Mutating an antibody Fv against a Bacillaceae SCP2 domain

The surface this antibody covers, on an SCP2 domain-containing protein from Bacillaceae, is a patch of strands and neighbouring loops. The strands mix aliphatic and charged side chains, and the loops are rich in glutamate.

Target sequence: MLELLRVLVEEVNTRGHLASLLTNQLTVLLRSEEEEVILKIENGQLILNQNQEERVDVVISGKNPDLNKLVLGEIKLRTASKNNEIDLKSTMRASLLLESLFILAIPKQNQFIAG

Starting Fv: VH: QVQLQESGAELVRPGASVKLSCKASGYTFTNAYSNWVKQRPGQGLEWIGNIFLYNGVTNYNQKFKDKATLTVDKSSNTAYIQLSSPTSEDSAVYYCTRTTNTLGYWGQGTTLTVSA VL: DIQLTQSPALMSASPGEKVTMTCSASSSINNVYWYQQKPRSSPKPWIYLTDFLQSGVPARFSGSGSGTSYSLTISSMEAEDAATYYCQQMKDGLWTFGGGTKLELK

Predicted starting complex, target first:
């Protein structure tokens, strides 16, 4: 999960292709049985942090394989929650934003080449 | 699931050093803190300190700096608390945890009794 | 050091009543964490990150607050909710517990 999130953050911050999704602050906690990571939208950029306790807007919980698929854009956030593949605690607006972020962050062309 | 296996109840004489253990399974030991909490009979919860499992860095409640020593054995996924020079005021239940910044797994507690 | 003050220290409620207890911090904190403890049992994590329920916690529980003022609410008291509730903070990795609120069934 963590390494995929690092790739996602680098792609988004470097390329700027999703700038319109990053206009408002959002703090997201993603956790599994083995990892916890905070993903933030702040000042038009994505930030990862692992060890600072923070005020959080969204919690996404699940097993590492399912969280990996989510971060790669292989499954949709709200569909995965509906199917009990992940647990999601979020507003509707935040969930829609994050679904778009995870699907669009890593270009599909790069996904085919990597996988 | 994370499971914490704590050392059993201890009865010690005053002044005899004691070391309590807390072994975790089902969790990656290196990415969490072990926090230790004291509760005397009929009293509230007191935080003793923590240790970051990855690098062994400790933080202590100032009240316990000269009483408690926290250590970790990464190879066995075990955290330890050593209590120096125990007195009757150290008689309590000691809880160990495995915590991230947001979630916690708590042991069942180890009862320490310091005999008169 | 950040101090947490819980109010009230003791309260009672009848089944069906709304229950609210508070946790006040001596300086601003990021979140409060709530624990439920029954006699002869370890503390159970109950609410994390101020307002998120731990798995298995009934939906009648809620948390709220920011800065220095936080609360736990039970929308409709049930007999099983009688317990002592502790608030806790962990800013900068340093823990503080409140003194507890004992909730009794009336």
């Amino acid at each position: 999960m963590l390494e995929l999130l690092r790739v996602l953050v680098e792609e988004v911050n470097t390329r700027g292709h999703l700038a319109s999704l990053l206009t408002n602050q959002l703090t997201v906690l993603l956790r599994s049985e083995e990892e916890e990571v905070i993903l933030k939208i702040e000042n038009g950029q994505l930030i990862l942090n692992q060890n600072q306790e923070e005020r959080v807007d969204v919690v996404i919980s699940g097993k590492n394989p399912d969280l990996n698929k989510l971060v790669l854009g292989e499954i949709k956030l709200r569909t995965a929650s509906k199917n009990n593949e992940i647990d999601l605690k979020s507003t509707m607006r935040a969930s829609l934003l994050l679904e778009s972020l995870f699907i669009l962050a890593i270009p599909k062309q790069n996904q085919f080449i990597a996988g | 699931q994370v499971q914490l296996q704590e050392s059993g109840a201890e009865l010690v004489r005053p002044g005899a050093s004691v070391k309590l253990s807390c072994k975790a399974s089902g969790y990656t030991f290196t990415n969490a803190y072990s926090n230790w909490v004291k509760q005397r009979p009929g009293q509230g919860l007191e935080w003793i300190g923590n240790i970051f499992l990855y690098n062994g860095v400790t933080n202590y409640n100032q009240k316990f700096k000269d009483k408690a020593t926290l250590t970790v054995d990464k190879s066995s996924n075990t955290a330890y608390i050593q209590l120096s020079s125990p007195t009757s005021e150290d008689s309590a239940v000691y809880y160990c945890t495995r915590t991230t910044n947001t979630l916690g797994y708590w042991g069942q507690g180890t009862t320490l009794t310091v005999s008169a | 050091d950040i101090q947490l003050t819980q109010s009230p220290a003791l309260m009672s409620a009848s089944p069906g009543e709304k229950v609210t207890m508070t946790c006040s911090a001596s300086s601003s904190i990021n979140n409060v964490y709530w624990y439920q403890q029954k006699p002869r049992s370890s503390p159970k994590p109950w609410i994390y990150l101020t307002d998120f329920l731990q798995s298995g916690v009934p939906a009648r529980f809620s948390g709220s607050g920011s800065g220095t003022s936080y609360s736990l609410t039970i929308s409709s008291m049930e007999a099983e909710d009688a317990a002592t509730y502790y608030c806790q903070q962990m800013k900068d990795g340093l823990w503080t517990f409140g003194g507890g609120t004992k909730l009794e069934l009336k």

All structures and binding outcomes here are computational estimates, and none has been measured. The prefixes H: and L: mark the antibody's heavy and light chains, and unprefixed residues belong to the target. Numbering runs sequentially along each chain. Each mutant is made from and compared with the reference, the best design so far, initially the starting Fv.

Mutant 1. What does L:N31R/L:T50W/L:F52M do in CDR-L1 and CDR-L2? Prediction: It ranks far worse. In the reference, L:Asn31 hydrogen-bonds to Glu53 and the Glu54 backbone, L:Thr50 bonds to Arg55, and L:Phe52 rests against Val59 and Lys89. The mutant cannot be placed reliably on the target. Bulky replacements may crowd the loop, but no single mutation can be blamed.

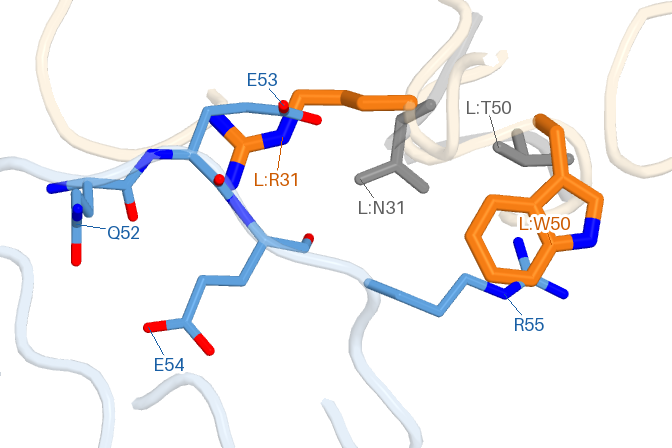
L:N31R/L:T50W laid onto the reference pose near Gln52, Glu53, Glu54 and Arg55, with old side chains gray, new ones orange and target residues blue. Throughout, dashed lines are the polar contacts of just the one model drawn; only those that persist from model to model count as bonds in the text.

Mutant 2. How does H:N31K/H:T102S/L:M90Q, spanning CDR-H1, CDR-H3 and CDR-L3, fare? Prediction: It is expected to help, and becomes the reference. H:Ser102 keeps threonine's contact with Leu29 and hydrogen bond to Glu36, and adds a bond to Arg31. H:Lys31 loses a faint contact with Glu34, L:Gln90 only grazes Glu53 where methionine packed, and L:Asn30 comes away from Glu54. The new bond is a plausible cause, though the serine is not tested alone.

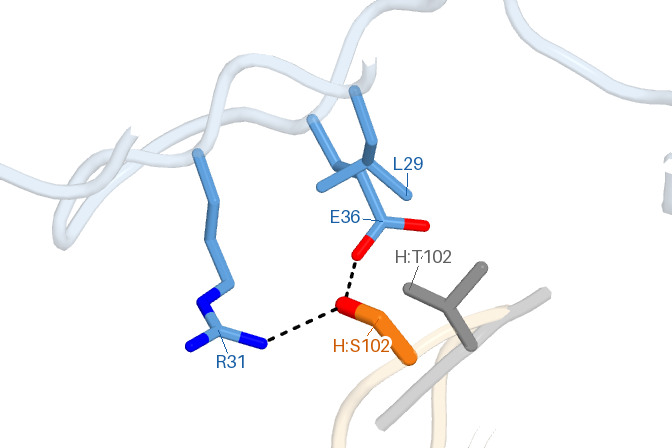
H:T102S beside Leu29, Arg31 and Glu36.

Mutant 3. What follows from H:T100N/H:S102H/L:K91N, in CDR-H3 and CDR-L3? Prediction: The set is expected to hurt greatly. H:Thr100 and H:Ser102 both hydrogen-bond to Glu36 in the reference, while L:Lys91 hardly reaches Glu53. No dependable model of the new complex emerges. Perhaps a histidine ring cannot fit where serine links Arg31 and Glu36.

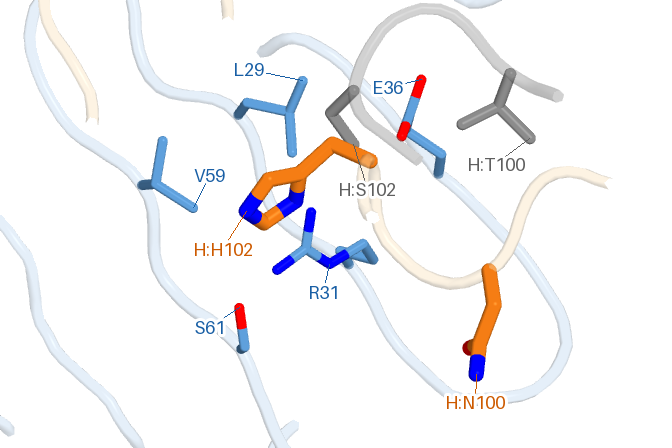
H:T100N/H:S102H laid onto the reference pose near Leu29, Arg31 and Glu36.

Mutant 4. What happens when H:L103E puts an acid in CDR-H3? Prediction: The effect is neutral, so the reference stays. Like leucine, glutamate lies against Arg31, and it adds a salt bridge. The cost of stripping water from the charges may cancel their attraction.

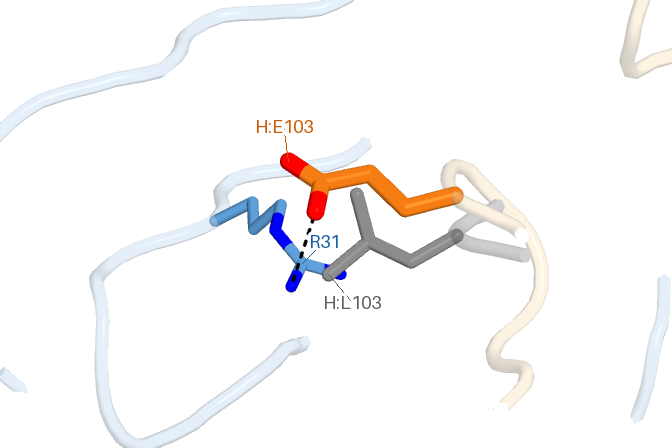
H:L103E next to Arg31.

Mutant 5. Where does H:N101Y/H:L103W/L:Y33R, in CDR-H3 and CDR-L1, rank? Prediction: Far worse than the reference. There, H:Asn101 hydrogen-bonds to Glu36 and the Gln52 backbone, H:Leu103 leans on Arg31, and L:Tyr33 bonds to Glu53. The mutant's placement is uncertain, so crowding by the two new aromatic side chains is only a guess.

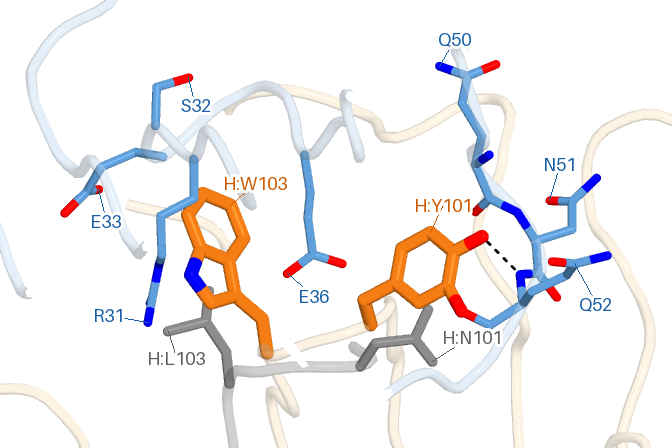
H:N101Y/H:L103W with Arg31, Glu36 and Gln52 among the surrounding residues.

Mutant 6. What is the effect of L:N30D in CDR-L1? Prediction: It is predicted to be strongly deleterious. Asparagine hydrogen-bonds to the Glu53 backbone, whereas aspartate merely brushes Glu53 and Arg55. The two are similar in shape, but aspartate's side chain cannot donate a hydrogen bond, and its charge probably suits this acidic loop poorly.

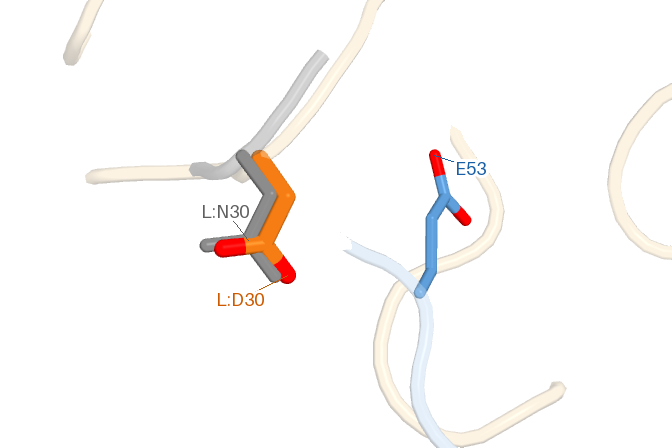
L:N30D beside Glu53.

Mutant 7. How does CDR-H3 respond to H:N101I? Prediction: The mutant ranks better and takes over as the reference. Isoleucine keeps the bond from its own backbone to Glu36 and the contact with Glu53, and now packs against Glu36 and Ile38. The bond to the Gln52 backbone goes, as do the L:Tyr33 bond to Glu53 and the H:Ser102 contact with Leu29. Added nonpolar packing apparently outweighs these losses.

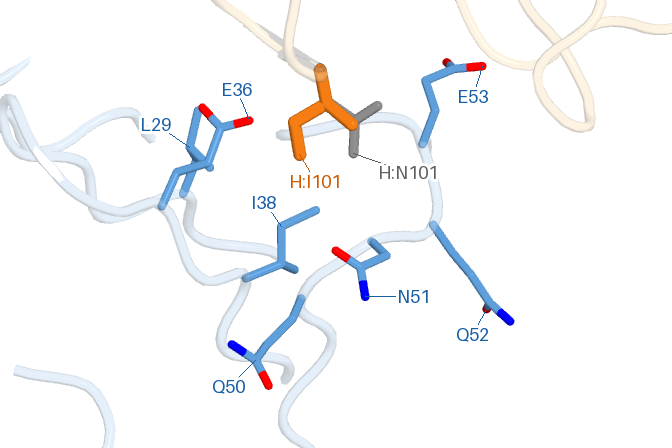
H:N101I amid Leu29, Glu36, Ile38, Gln52 and Glu53.

Mutant 8. What comes of H:L103Q/L:Q54E, in CDR-H3 and CDR-L2? Prediction: The pair is predicted to be beneficial and is carried forward. H:Gln103 still lies along Arg31, and adds hydrogen bonds to Glu36 and the Ser32 backbone, although H:Ile101 stops packing against Glu36. Neither L:Gln54 nor L:Glu54 holds a steady target contact, so the heavy-chain mutation is the likelier contributor, though unproven.

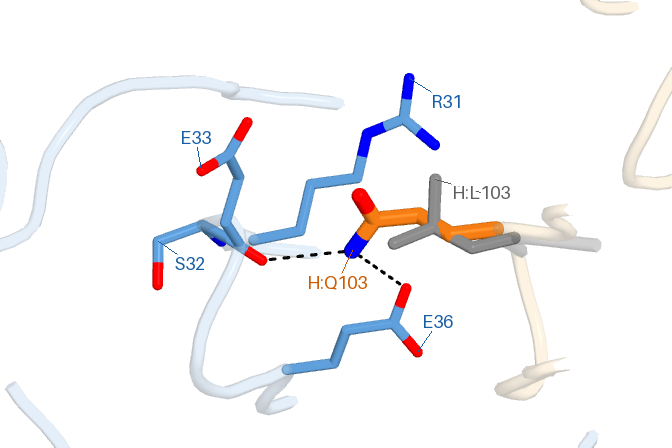
H:L103Q with Arg31, Ser32, Glu33 and Glu36.

Mutant 9. What about L:N30T/L:L49H/L:T50E, in CDR-L1 and CDR-L2? Prediction: This combination ranks far worse. It replaces L:Asn30, bonded to the Glu53 backbone, L:Leu49, resting on Val56, and L:Thr50, now lying against Arg55. The new contacts cannot be modelled with confidence, but the mutations may together disturb the hold on that loop.

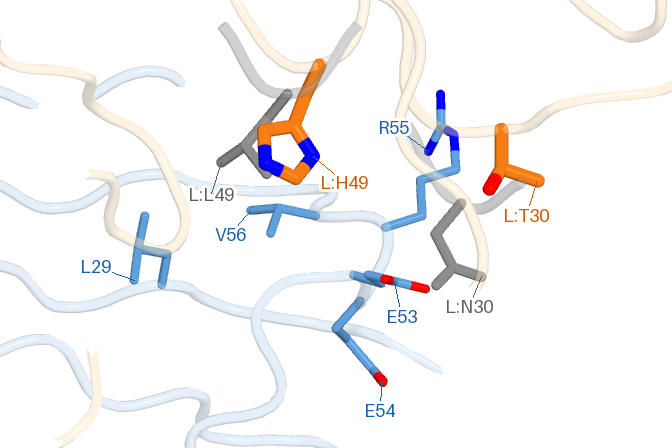
L:N30T/L:L49H near Glu53, Glu54, Arg55 and Val56.

Mutant 10. What does H:S102G do in CDR-H3? Prediction: It is expected to hurt severely. Serine hydrogen-bonds to Arg31 and Glu36, with a further bond from its backbone to Arg31. With glycine, the complex has no convincing arrangement. Loss of the hydroxyl is the simplest explanation, and a more flexible loop may contribute.

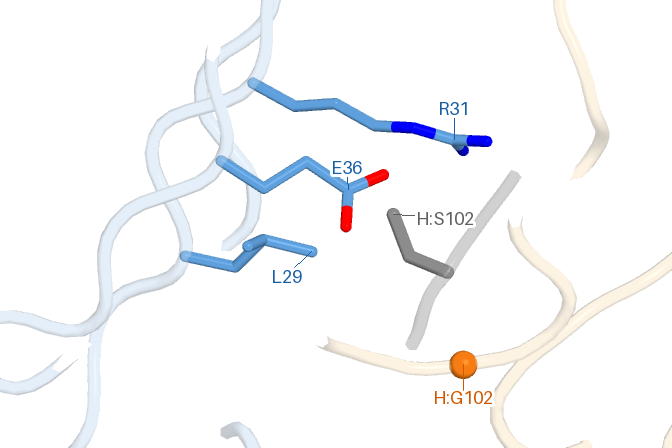
H:S102G beside Leu29, Arg31 and Glu36.

Mutant 11. How does H:G26H/H:Q103K, in CDR-H1 and CDR-H3, compare? Prediction: It ranks about level and is not adopted. Neither H:Gly26 nor H:His26 engages the target steadily. H:Lys103 keeps the Arg31 packing and the bond to the Ser32 backbone but loses the bond to Glu36, which suggests that this particular bond is dispensable.

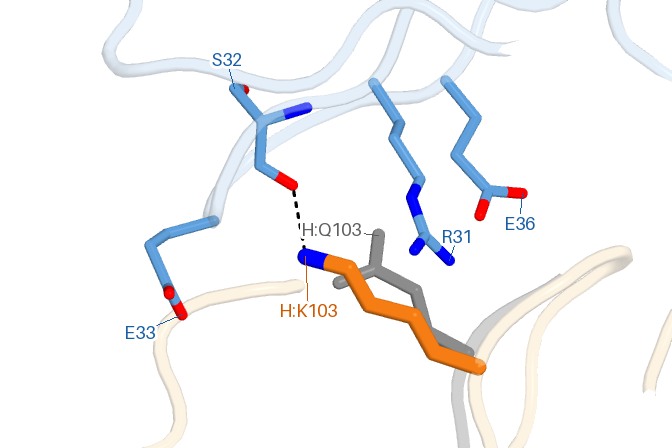
H:Q103K with Arg31, Ser32, Glu33 and Glu36.

Mutant 12. What results from L:Y33F/L:D51R/L:F52P, in CDR-L1 and CDR-L2? Prediction: A strongly deleterious change. The salt bridge from L:Asp51 to Arg55 gives way to two positive charges close together. L:Phe52 covers Val56, Val59 and Lys89, whereas proline only skims Val59. L:Phe33, like the tyrosine, scarcely meets Glu53. Contacts shift in CDR-H3 too, where H:Ser102 loses its backbone bond to Arg31. Repulsion and lost packing could both matter.

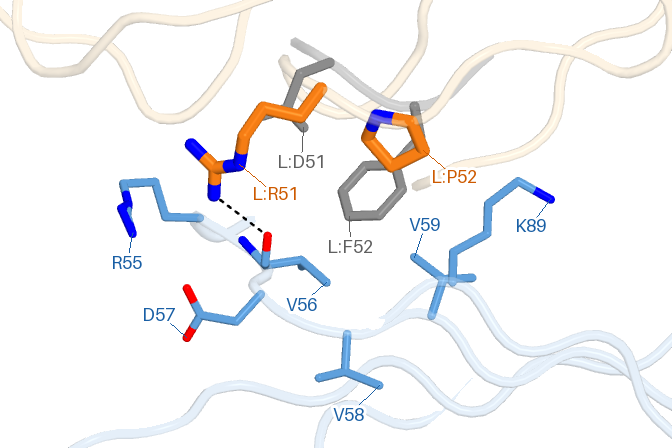
L:D51R/L:F52P near Arg55, Val56, Val59 and Lys89.

Mutant 13. Where does H:S102V/L:L49I, in CDR-H3 and CDR-L2, land? Prediction: It ranks far worse. L:Ile49 contacts Val56 as leucine does. H:Val102 packs against Leu29 and Arg31 and bonds to Glu36 through its backbone, but serine's bonds to Arg31 are gone. H:Ile101 gains packing, while H:Gln103 loses its bond to Glu36 and L:Asn30 its bond to the Glu53 backbone. As with glycine, the missing hydroxyl is the main suspect.

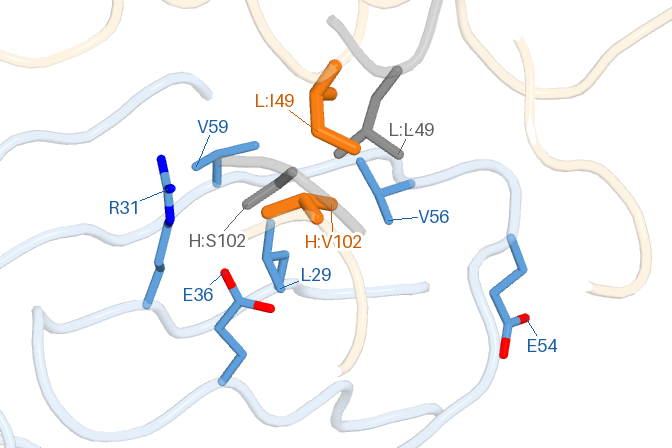
H:S102V/L:L49I with Leu29, Arg31, Glu36 and Val56.

Mutant 14. What happens with H:S102K/L:Y48V/L:L49R, spanning CDR-H3, the light-chain framework and CDR-L2? Prediction: Together they are expected to hurt greatly. In the reference, H:Ser102 and L:Tyr48 both hydrogen-bond to Arg31, and L:Leu49 sits on Val56. The mutant yields no trustworthy pose. Lysine may be too long and too positive beside Arg31, but its effect cannot be separated from the others.

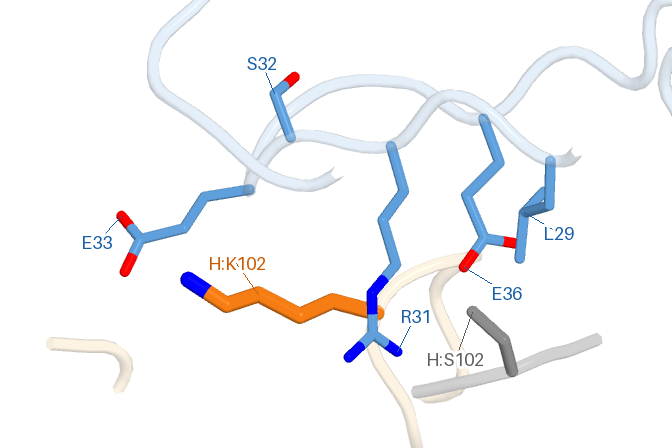
H:S102K laid onto the reference pose near Leu29, Arg31 and Glu36.

Mutant 15. How does H:Q103E/L:D51S, in CDR-H3 and CDR-L2, fare? Prediction: The pair ranks worse. H:Glu103 trades the bonds to Ser32 and Glu36 for a salt bridge with Arg31. L:Ser51 loses aspartate's bridge to Arg55, and L:Asn31 and L:Thr50 also let go of that arginine. Glutamate only matches leucine in mutant 4, so either mutation could contribute.

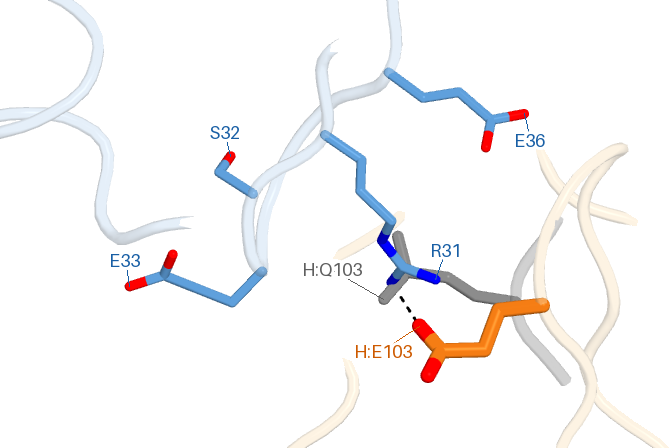
H:Q103E with Arg31, Ser32, Glu33 and Glu36.

Mutant 16. What does L:T50E do by itself in CDR-L2? Prediction: It is predicted to be highly deleterious. Threonine packs against Arg55, but glutamate hardly reaches it, despite the opposite charge. Arg55 also loses its bridge to L:Asp51 and its contact with L:Asn31, and H:Gln103 loses its bond to Glu36. A second, longer acid seems to disrupt a site that already accommodates the arginine.

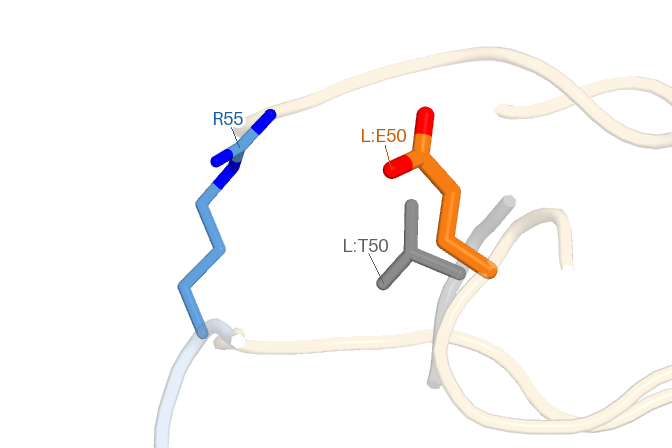
L:T50E next to Arg55.

The best design overall is mutant 8, which carries H:N31K/H:N101I/H:T102S/H:L103Q/L:Q54E/L:M90Q. It ranks far better than the starting Fv, and its interface is predicted with confidence.

Final Fv: VH: QVQLQESGAELVRPGASVKLSCKASGYTFTKAYSNWVKQRPGQGLEWIGNIFLYNGVTNYNQKFKDKATLTVDKSSNTAYIQLSSPTSEDSAVYYCTRTTISQGYWGQGTTLTVSA VL: DIQLTQSPALMSASPGEKVTMTCSASSSINNVYWYQQKPRSSPKPWIYLTDFLESGVPARFSGSGSGTSYSLTISSMEAEDAATYYCQQQKDGLWTFGGGTKLELK

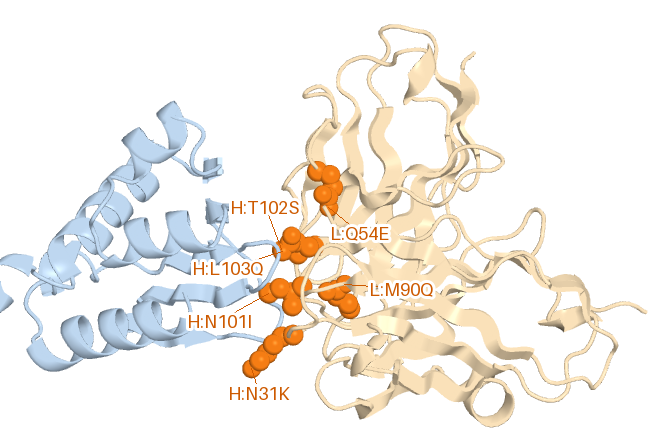
The whole final complex, with the target pale blue, the antibody pale orange and side chains that differ from the start as orange spheres.

What, then, does this target want from a binder? Around Arg31 and Glu36, the predictions favor compact hydrogen-bonding side chains, above all H:Ser102, supported by H:Thr100, with framework L:Tyr48 also holding Arg31. Alongside, they favor aliphatic H:Ile101 against Ile38. H:Gln103 occupies a more tolerant position, where a long side chain that can donate a bond to the Ser32 backbone seems to suit.

Along the loop from Glu53 to Val56, the predictions favor neutral L:Asn30 and small L:Thr50. The models also keep L:Asn31 bonded to Glu53, L:Asp51 paired with Arg55, and hydrophobic L:Leu49 and L:Phe52 over the valines, though these are only changed in combination. The clearest things to avoid are removing the H:Ser102 hydroxyl and putting acids in place of L:Asn30 or L:Thr50. Bulky CDR-H3 replacements and a positive charge facing Arg55 also look unfavorable, on less direct evidence.